# Shaping a minibinder for an Actinoallomurus ATP-binding protein

The target is an ATP-binding protein from Actinoallomurus.

Target sequence: MDHLPMFQALSFTAAESTVPAIRRWVSIVVGEFGRRDRCSNAELIISELATNAVKAAPGKLIKVMIARDGEESVLSVWDPAPELPEVSPDPLADLDDDDFDHNGGRGLLLVRSAAIAWGCIPTPDQGGKWVWARI

Starting binder sequence: RYRELLRRQEEEQLEFMKEFLRDVREYLRRSGRSRRDRRQARANAEFFKFMEKVFREFKEEVEERRRRQ

Backbone model:
């Protein structure tokens, strides 16, 4: 395994044409981390996260971050839009503890099925939020 | 010239991570007590610990590389 940084981040202008570029960059980085077995999951997750950021903040700057520690990687996307998703941060959580209709396909199943965990963190000083997913 | 570009990229990445960790720490400090916040707080706390470790090790890797040039 080559000496690659444990962390890479880039900024992108939020446009529909940018999502494929983000997806490709993330797939390359995850592969370079030695996790080619995770590239399909990473592409799926980052496409959903980036698309949500582009929809929330079109034309604005968004940030994409990839980090690894051991066998796990985290994908994160920041956008400046203030609205927060009301989403369970634990995809393995007992669904009886909240109102999620996981079986009903309520728009978050792709991330939950492809990620070990995910969540959302507002950034009070900048506005906006990070949405992260662990794979 | 390549070394200078690499150093600038590394500094930008370190500053990015510092700002990121500051923002996450501030959110975790302010988290409320709602049922949603409790589940989110656990997952976000583990995420923060993951990123804190990544930052510490990345920073040390950069510093070590610069000492061995």
């Amino acid at each position: 395994m080559d000496h690659l940084p444990m962390f890479q981040a880039l900024s992108f202008t939020a446009a529909e044409s940018t999502v494929p570029a983000i997806r490709r960059w993330v797939s390359i980085v995850v592969g370079e981390f030695g996790r080619r077995d995770r590239c399909s999951n990473a592409e799926l997750i980052i496409s959903e996260l980036a698309t949500n950021a582009v929809k929330a903040a079109p034309g604005k700057l968004i940030k994409v971050m990839i980090a690894r520690d051991g066998e796990e990687s985290v994908l994160s996307v920041w956008d400046p839009a203030p609205e927060l998703p009301e989403v369970s941060p634990d995809p393995l959580a007992d669904l009886d503890d909240d109102d999620f209709d996981h079986n009903g396909g309520r728009g978050l199943l792709l991330v939950r099925s492809a990620a070990i965990a995910w969540g959302c963190i507002p950034t009070p000083d900048q506005g906006g939020k990070w949405v992260w997913a662990r794979i | 010239r390549y070394r200078e570009l690499l150093r600038r990229q590394e500094e930008e990445q370190l500053e990015f991570m510092k700002e990121f960790l500051r923002d996450v720490r501030e959110y975790l400090r302010r988290s409320g007590r709602s049922r949603r916040d409790r589940r989110q707080a656990r997952a976000n706390a583990e995420f923060f610990k993951f990123m804190e470790k990544v930052f510490r090790e990345f920073k040390e890797e950069v510093e070590e590389r610069r000492r061995r040039q």

All structures and binding outcomes here are computed predictions, not laboratory measurements.

## The binder's helices and connecting loop

Step 1. In the starting design, binder Met17 rests on target Phe7, and binder Met51 on target Phe7, Met65 and Ala67. Up, down or flat: binding after Met17→Trp and Met51→Val?

Prediction: Down. Trp17 adds target Met65 to its contacts, but Val51 only grazes Met65 and loses its other partners. The shorter valine may leave a gap, though neither swap is tested alone. The starting design remains the template, the best design so far, on which each step builds.

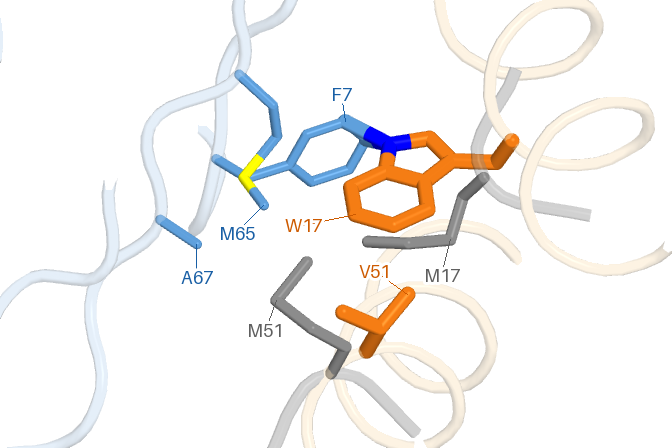
Met51→Val and Met17→Trp near target Phe7, Met65 and Ala67, with old side chains gray, new ones orange and target residues blue. Only one of the repeated predictions is pictured each time, with dashes for its possible hydrogen bonds; the text goes by what most predictions agree on, which may be fewer bonds.

Step 2. Binder Arg30 brushes target Pro124, while Arg36, in the binder's loop, has no lasting contact. Is the Arg30→Trp, Arg36→Ser variant the better binder?

Prediction: No, it is comparable, and the template stays. Neither new residue settles against the target, so tryptophan's large ring apparently finds nothing to cover.

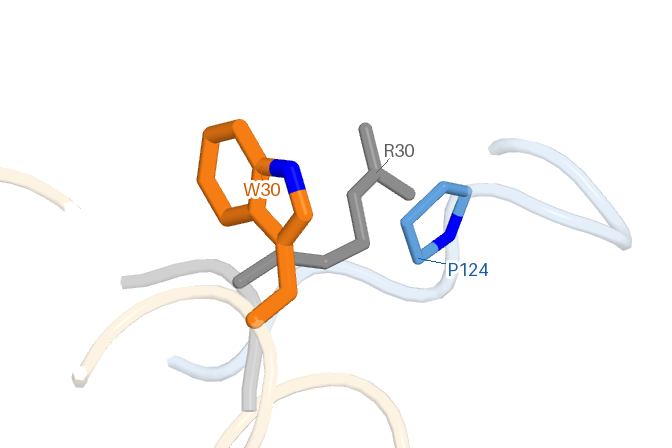
Arg30→Trp near target Pro124.

Step 3. Binder Arg36 has no steady partner on the target, but Arg36→Gln removes a charge. Should we worry about binding?

Prediction: No, it seems to leave binding alone. Gln36 is equally unengaged, suggesting that this loop position matters little. The swap is not kept.

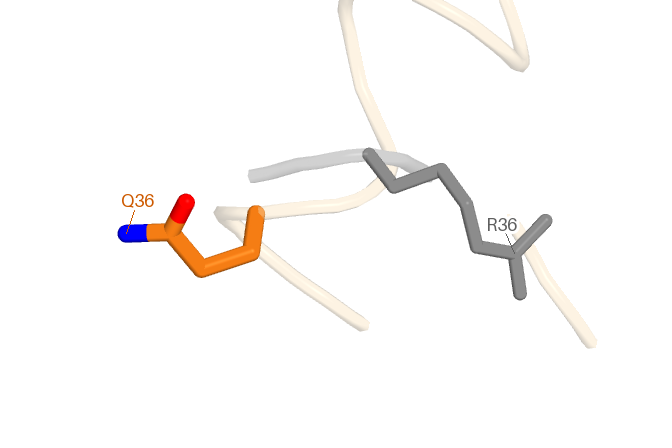
Arg36→Gln, with the old binder laid onto the new pose and no target residue near enough to draw.

Step 4. Binder Arg39 hydrogen-bonds to the backbone of target Asp97, and binder Phe47 lies against target Val74, Ile121 and Trp132. Do Arg39→Lys and Phe47→Trp, together with Arg36→Gln, strengthen binding?

Prediction: No, binding stays about the same, as does the template. Gln36 and Lys39 hold no steady contact. Trp47 leaves target Val74, but reaches Trp130 and hydrogen-bonds to Ser76. Gains and losses may cancel.

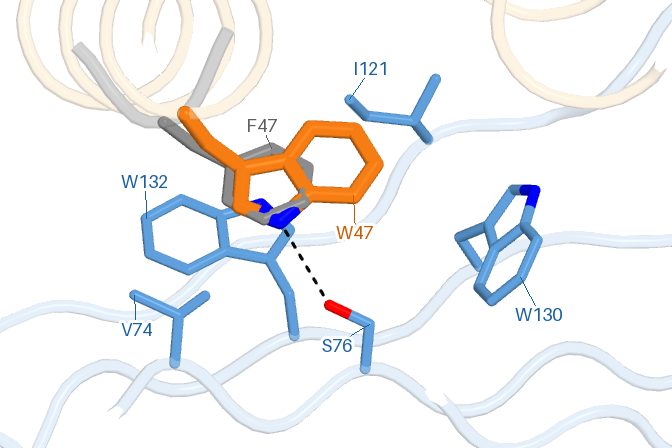
Phe47→Trp among target Val74, Ser76, Ile121, Trp130 and Trp132.

Step 5. Binder Tyr27 covers target Ile121 and Pro122, binder Glu57 touches target Met6 near the like-charged Asp69, and binder Arg22 is free. Up, down or flat after Arg22→Lys, Tyr27→Arg and Glu57→Gly?

Prediction: Flat, so none is kept. Lys22 stays free, Arg27 retains tyrosine's partners and adds target Pro124, and Gly57 just skims target Pro5. Relief from charge repulsion may offset lost packing against target Met6.

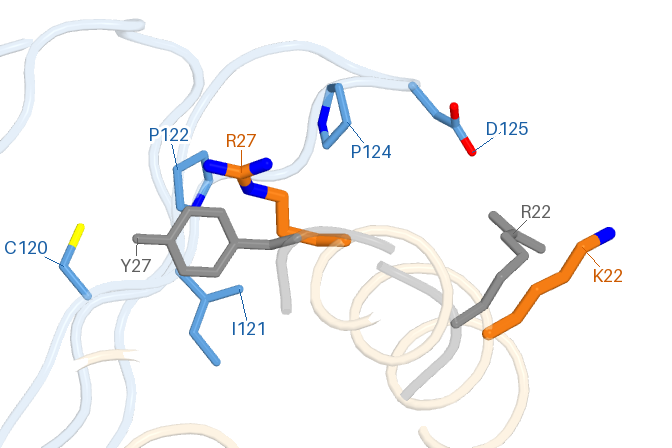
Tyr27→Arg and Arg22→Lys, with target Ile121, Pro122 and Pro124.

## Around target Trp132 and Phe7

Step 6. Binder Ala43 sits on target Trp132. Binder Asn44 touches target Ile121 and hydrogen-bonds to Trp132 and the Cys120 backbone. Is the Ala43→Asn, Asn44→Leu variant the better binder?

Prediction: No, it is worse and is dropped. Asn43 only grazes target Ala117 and Trp132. Leu44 meets target Ile121 and Trp132, but its hydrocarbon side chain cannot form hydrogen bonds, which probably contributes to the decline.

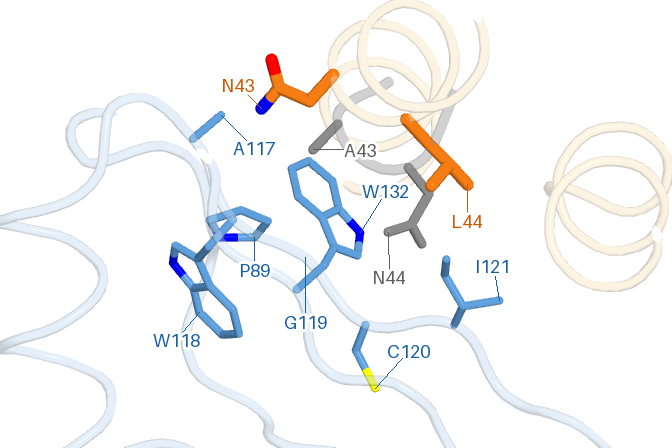
Asn44→Leu and Ala43→Asn near target Ala117, Cys120, Ile121 and Trp132.

Step 7. Binder Phe16 contacts target Phe7, Ala9, Lys63, Met65 and Trp130, while binder Phe58 rests on target Pro5. Should we worry that Phe16→Ile and Phe58→Tyr might wreck binding?

Prediction: No, they should enhance it, and this design becomes the template. Ile16 gives up target Phe7 and Trp130 but picks up Leu10. Binder Tyr58 and Val54 now meet target Phe7, and binder Glu19 forms a salt bridge with target Lys63. The smaller isoleucine may let the helices seat differently, but the credit cannot be divided between the swaps.

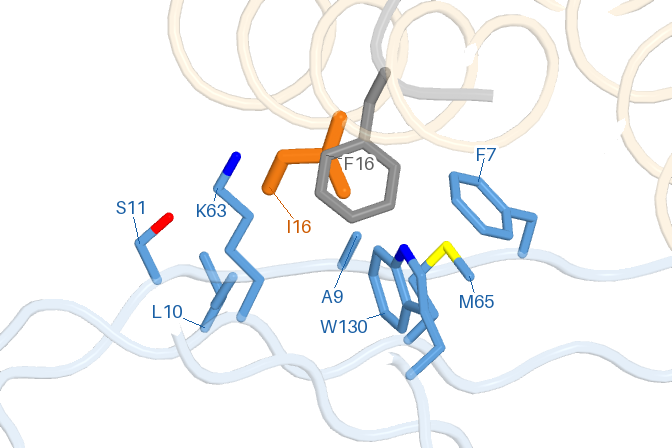
Phe16→Ile among target Phe7, Ala9, Leu10, Lys63, Met65 and Trp130.

Step 8. Binder Asn44 hydrogen-bonds to target Trp132, binder Phe47 covers target Val74, Ile121 and Trp132, and binder Val54 touches target Phe7 and Ala67. Do Asn44→Met, Phe47→Asn and Val54→Glu strengthen binding?

Prediction: No, binding gets weaker, and the template holds. Met44 packs without the hydrogen bond, Asn47 bonds to target Arg134 but leaves Val74 and Ile121, and Glu54 puts a charge against target Met6 and Phe7. Each is a plausible mismatch in polarity.

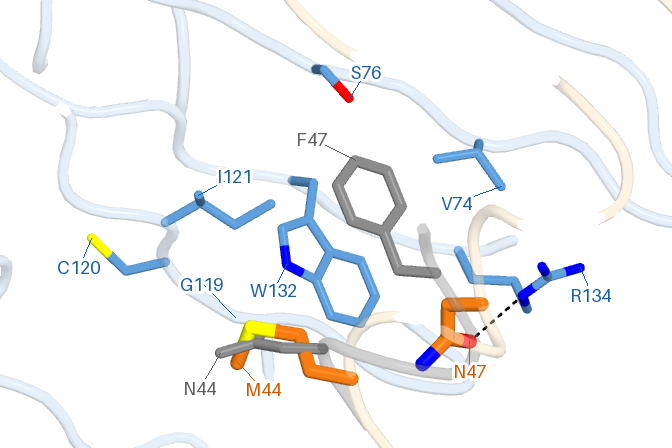
Asn44→Met and Phe47→Asn near target Val74, Ile121, Trp132 and Arg134.

Step 9. Binder Gln40 skims target Trp118 through Cys120, binder Glu57 lies near target Asp69, and binder Tyr58 leans on target Phe7. Up, down or flat after Gln40→Arg, Glu57→Asp and Tyr58→Ile?

Prediction: Far down, so all are discarded. Arg40 bonds to the backbone of target Pro85, Asp57 touches target Pro5 while staying near Asp69, and Ile58 meets target Pro5, Met6 and Phe7. Binder Met51 shifts from target Met65 to Phe7, but the contacts do not clearly explain so large a fall.

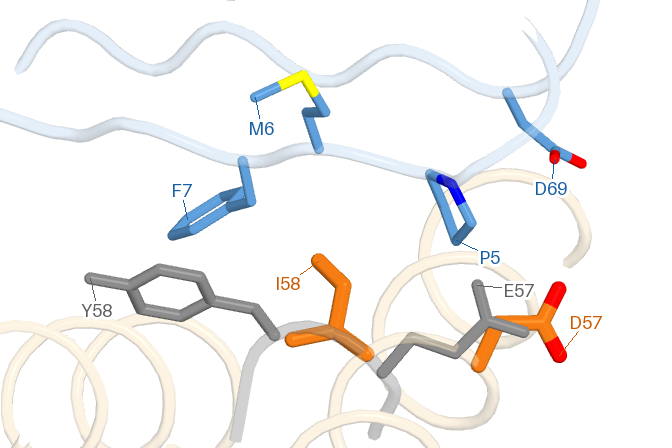
Tyr58→Ile and Glu57→Asp near target Pro5, Met6, Phe7 and Asp69.

## Along the binder's first helix

Step 10. Binder Met17 touches target Phe7. Is the Met17→Ile variant the better binder?

Prediction: Yes, it is better and becomes the template. Ile17 keeps target Phe7 and also reaches Met65. This lone swap earns the credit, probably because its compact, branched side chain fits against both hydrophobic residues.

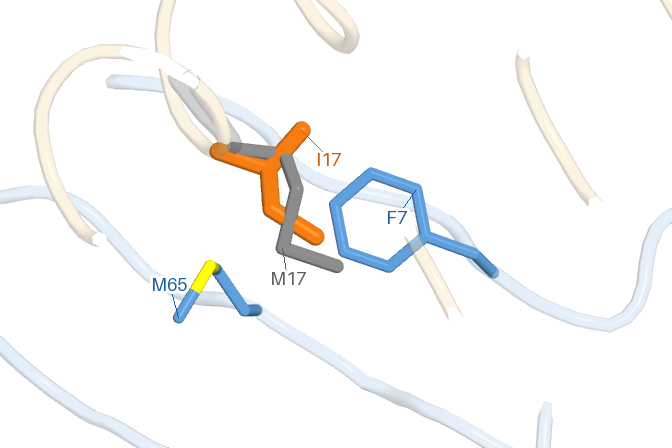
Met17→Ile beside target Phe7 and Met65.

Step 11. Binder Ile17 spans target Phe7 and Met65, binder Val24 touches target Ile121, and binder Asn44 bonds to target Cys120 and Trp132. Is there reason to worry about Ile17→Met, Val24→Tyr and Asn44→Met?

Prediction: Yes, binding is expected to worsen sharply, and the template stays. Met17 loses target Met65, Tyr24 still touches only target Ile121, and Met44 lies on target Trp132 without hydrogen bonds. Undoing the previous gain probably compounds the loss of those bonds, and tyrosine's bulk may add to it.

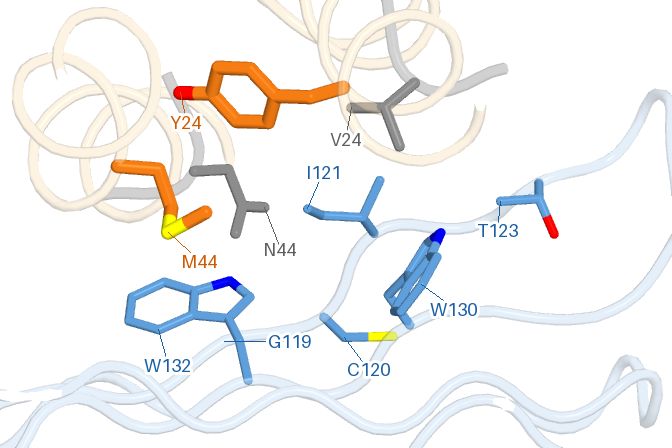
Asn44→Met and Val24→Tyr near target Cys120, Ile121, Trp130 and Trp132.

Step 12. Binder Phe20 presses against target Met65 and Trp130, while binder Arg30 brushes target Asp125. Do Phe20→Leu and Arg30→Gln strengthen binding?

Prediction: No, binding gets much weaker, and neither is kept. Leu20 has the same partners, while Gln30 has none. Since step 2 replaces Arg30 with little effect, the likelier cause is that leucine fills the space less well than a broad aromatic ring.

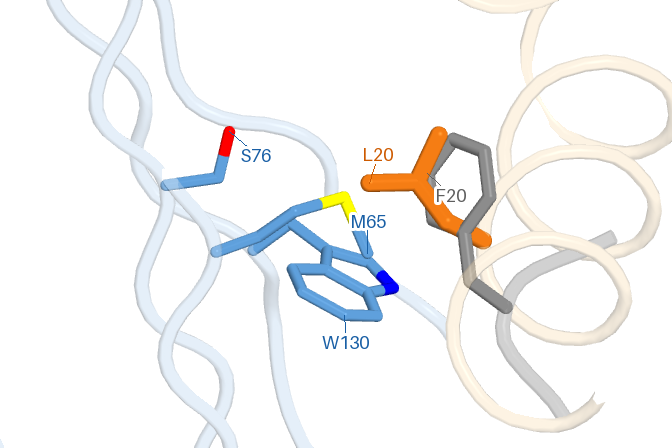
Phe20→Leu near target Met65, Ser76 and Trp130.

## The binder's second helix against the target's strands

Step 13. Binder Ala43 touches target Trp132, binder Asn44 bonds to target Cys120 and Trp132, and binder Tyr58 meets target Pro5 and Phe7. Up, down or flat after Ala43→Trp, Asn44→Met and Tyr58→Met?

Prediction: Far down, leaving the template in place. Trp43 spreads over target Ile116, Ala117, Trp132 and Arg134, Met44 forfeits the hydrogen bonds, and Met58 keeps only target Phe7. Wider coverage apparently cannot make up for what is lost.

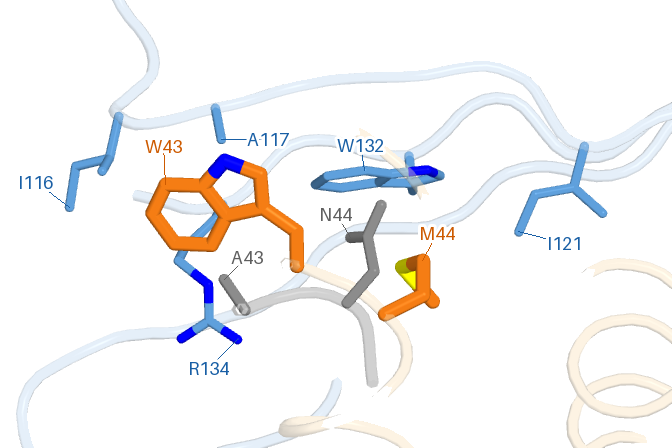
Asn44→Met and Ala43→Trp near target Ile116, Ile121, Trp132 and Arg134, with the old binder laid onto the new pose.

Step 14. Binder Ile16 contacts target Ala9, Leu10, Lys63 and Met65. Binder Gln40 skims target Trp118 through Cys120, and binder Ala43 touches target Trp132. Is the Ile16→Met, Gln40→Ala, Ala43→Gln variant the better binder?

Prediction: No, it is comparable and is not adopted. Met16 and Gln43 keep their predecessors' partners, and Ala40 gives up only glancing contact. These positions seem to allow some variety.

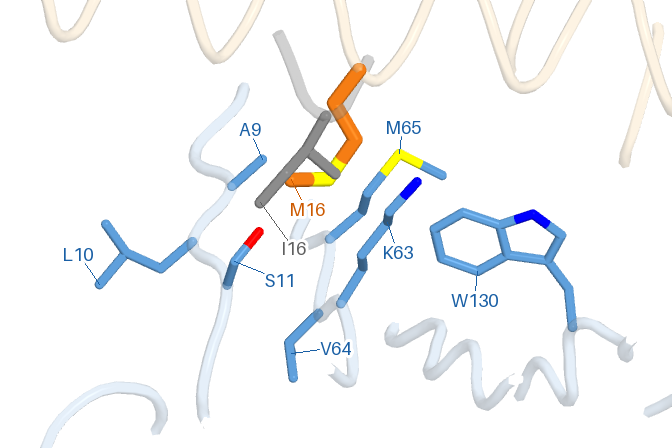
Ile16→Met among target Ala9, Leu10, Lys63 and Met65.

Step 15. Binder Tyr27 lies along target Ile121, Pro122 and Pro124, and binder Phe47 covers target Val74, Ile121 and Trp132. Should we fear for binding with Tyr27→Trp and Phe47→Lys?

Prediction: Yes, it is expected to worsen greatly, so both are dropped. Trp27 loses the prolines. Lys47 keeps target Trp132 and makes a backbone hydrogen bond to Arg134, but leaves Val74 and Ile121. A charged side chain probably suits this hydrophobic patch poorly, though Trp27 may share the blame.

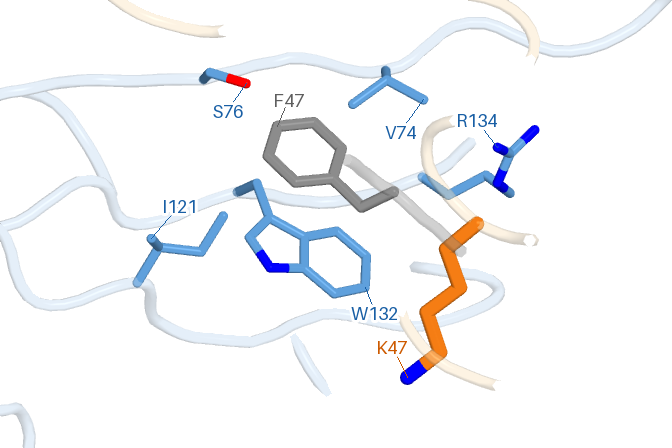
Phe47→Lys near target Val74, Ile121, Trp132 and Arg134.

Step 16. Binder Ala43 rests its methyl group on target Trp132. Does Ala43→Val strengthen binding?

Prediction: No, binding stays about the same, and the template keeps alanine. Val43 touches the same residue, so its extra carbons seem to add little.

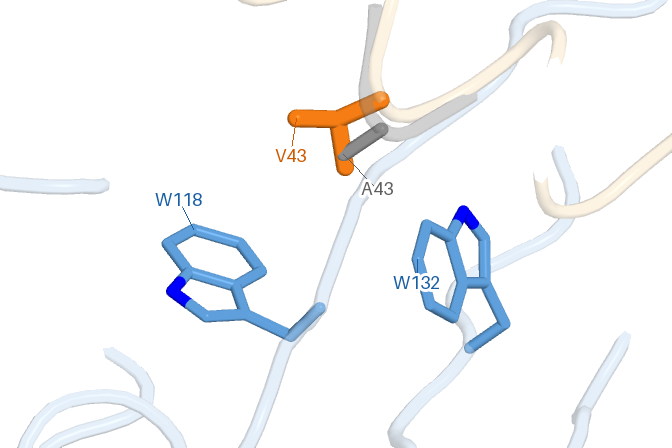
Ala43→Val beside target Trp118 and Trp132.

Step 17. Binder Arg1 and Glu11 have no lasting target contact, while binder Phe47 meets target Val74, Ile121 and Trp132. Up, down or flat after Arg1→Ser, Glu11→Asn and Phe47→Tyr?

Prediction: Up, and all three enter the template. Ser1 and Asn11 remain unengaged. Tyr47 preserves the ring's packing and adds a hydrogen bond to target Ser76, whereas tryptophan in step 4 gains that bond but loses Val74. Tyrosine is the likely source of the gain, although it is not tested alone.

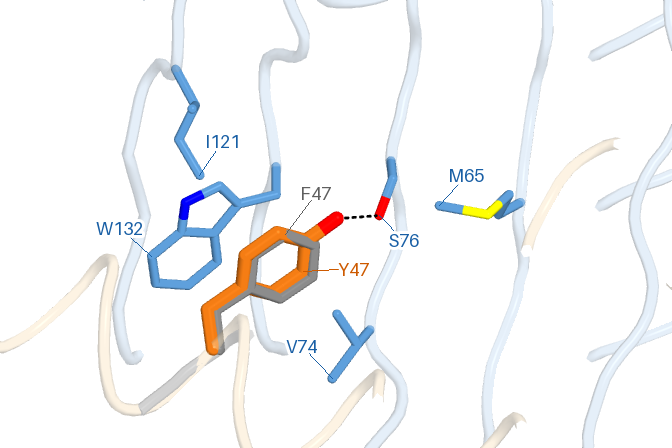
Phe47→Tyr among target Val74, Ser76, Ile121 and Trp132.

## The patch at target Phe7 and Met65

Step 18. Binder Ile17 spans target Phe7 and Met65, binder Glu26 sits near the like-charged target Asp125, and binder Val54 touches target Phe7 and Ala67. Is the Ile17→Leu, Glu26→Asn, Val54→Phe variant the better binder?

Prediction: No, it is worse and is set aside. Asn26 removes the like-charge pairing and Phe54 adds target Met6, but Leu17 loses target Met65. Leucine's different branching, or crowding by the new ring, may be responsible.

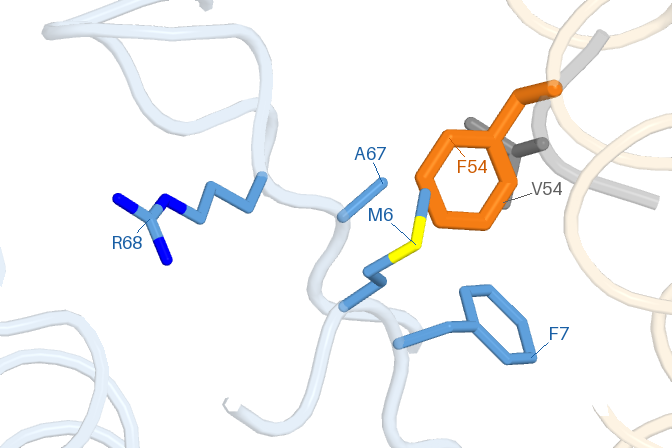
Val54→Phe near target Met6, Phe7 and Ala67.

Step 19. Binder Ile17 touches target Phe7 and Met65, binder Phe20 meets target Met65 and Trp130, and binder Tyr58 rests on target Phe7. Should Ile17→Val, Phe20→Tyr and Tyr58→His worry us?

Prediction: Yes, binding is expected to be far worse, and the template stands. Tyr20 and His58 keep their partners, but Val17 loses target Met65, and binder Gln13 loses its hydrogen bond to the backbone of target Ala9. Those losses may contribute, as may placing tyrosine's hydroxyl in a hydrophobic spot.

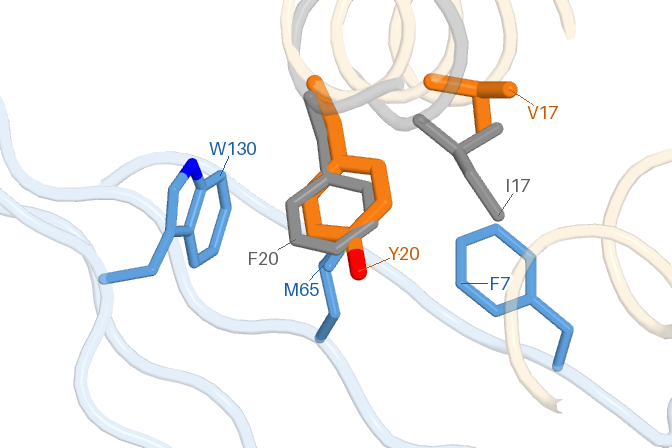
Phe20→Tyr and Ile17→Val near target Phe7, Met65 and Trp130.

## The whole interface

The best design comes from step 17 and is predicted to bind far better than the start. It carries Arg1→Ser, Glu11→Asn, Phe16→Ile, Met17→Ile, Phe47→Tyr and Phe58→Tyr.

Final binder sequence: SYRELLRRQENEQLEIIKEFLRDVREYLRRSGRSRRDRRQARANAEYFKFMEKVFREYKEEVEERRRRQ

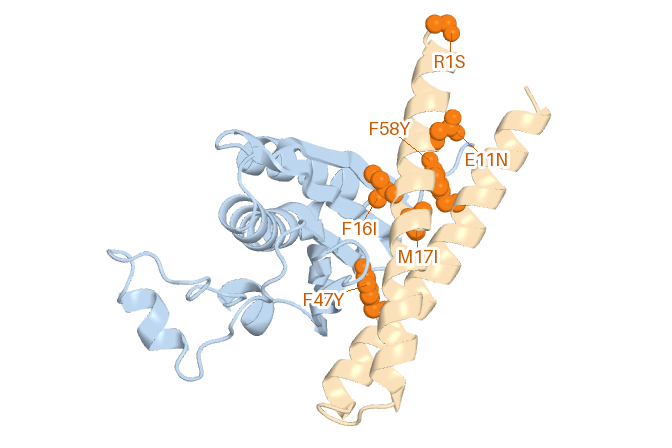
The final complex, with the target pale blue, the binder pale orange and side chains that differ from the start as orange spheres.

The predictions favor hydrophobic side chains fitted to the target's strands, supported by well-placed hydrogen bonds. On the binder's first helix, that means isoleucine or methionine at 16, isoleucine at 17 to span target Phe7 and Met65, and phenylalanine at 20 against target Met65 and Trp130. On the second, it means asparagine at 44 to bond with target Cys120 and Trp132, and an aromatic ring at 47, preferably tyrosine reaching target Ser76. Binder Met51, Val54 and Tyr58 extend the packing over target Met65, Ala67 and Phe7.

The predictions disfavor hydrophobic replacements for binder Asn44, asparagine or lysine at 47, and leucine or tyrosine at 20, though these lessons all come from combined swaps. Changes at loop position 36 and a modest enlargement at 43 offer little. Added bulk alone brings no predicted reward: the more promising swap keeps existing packing while reaching a chemically suitable neighbor.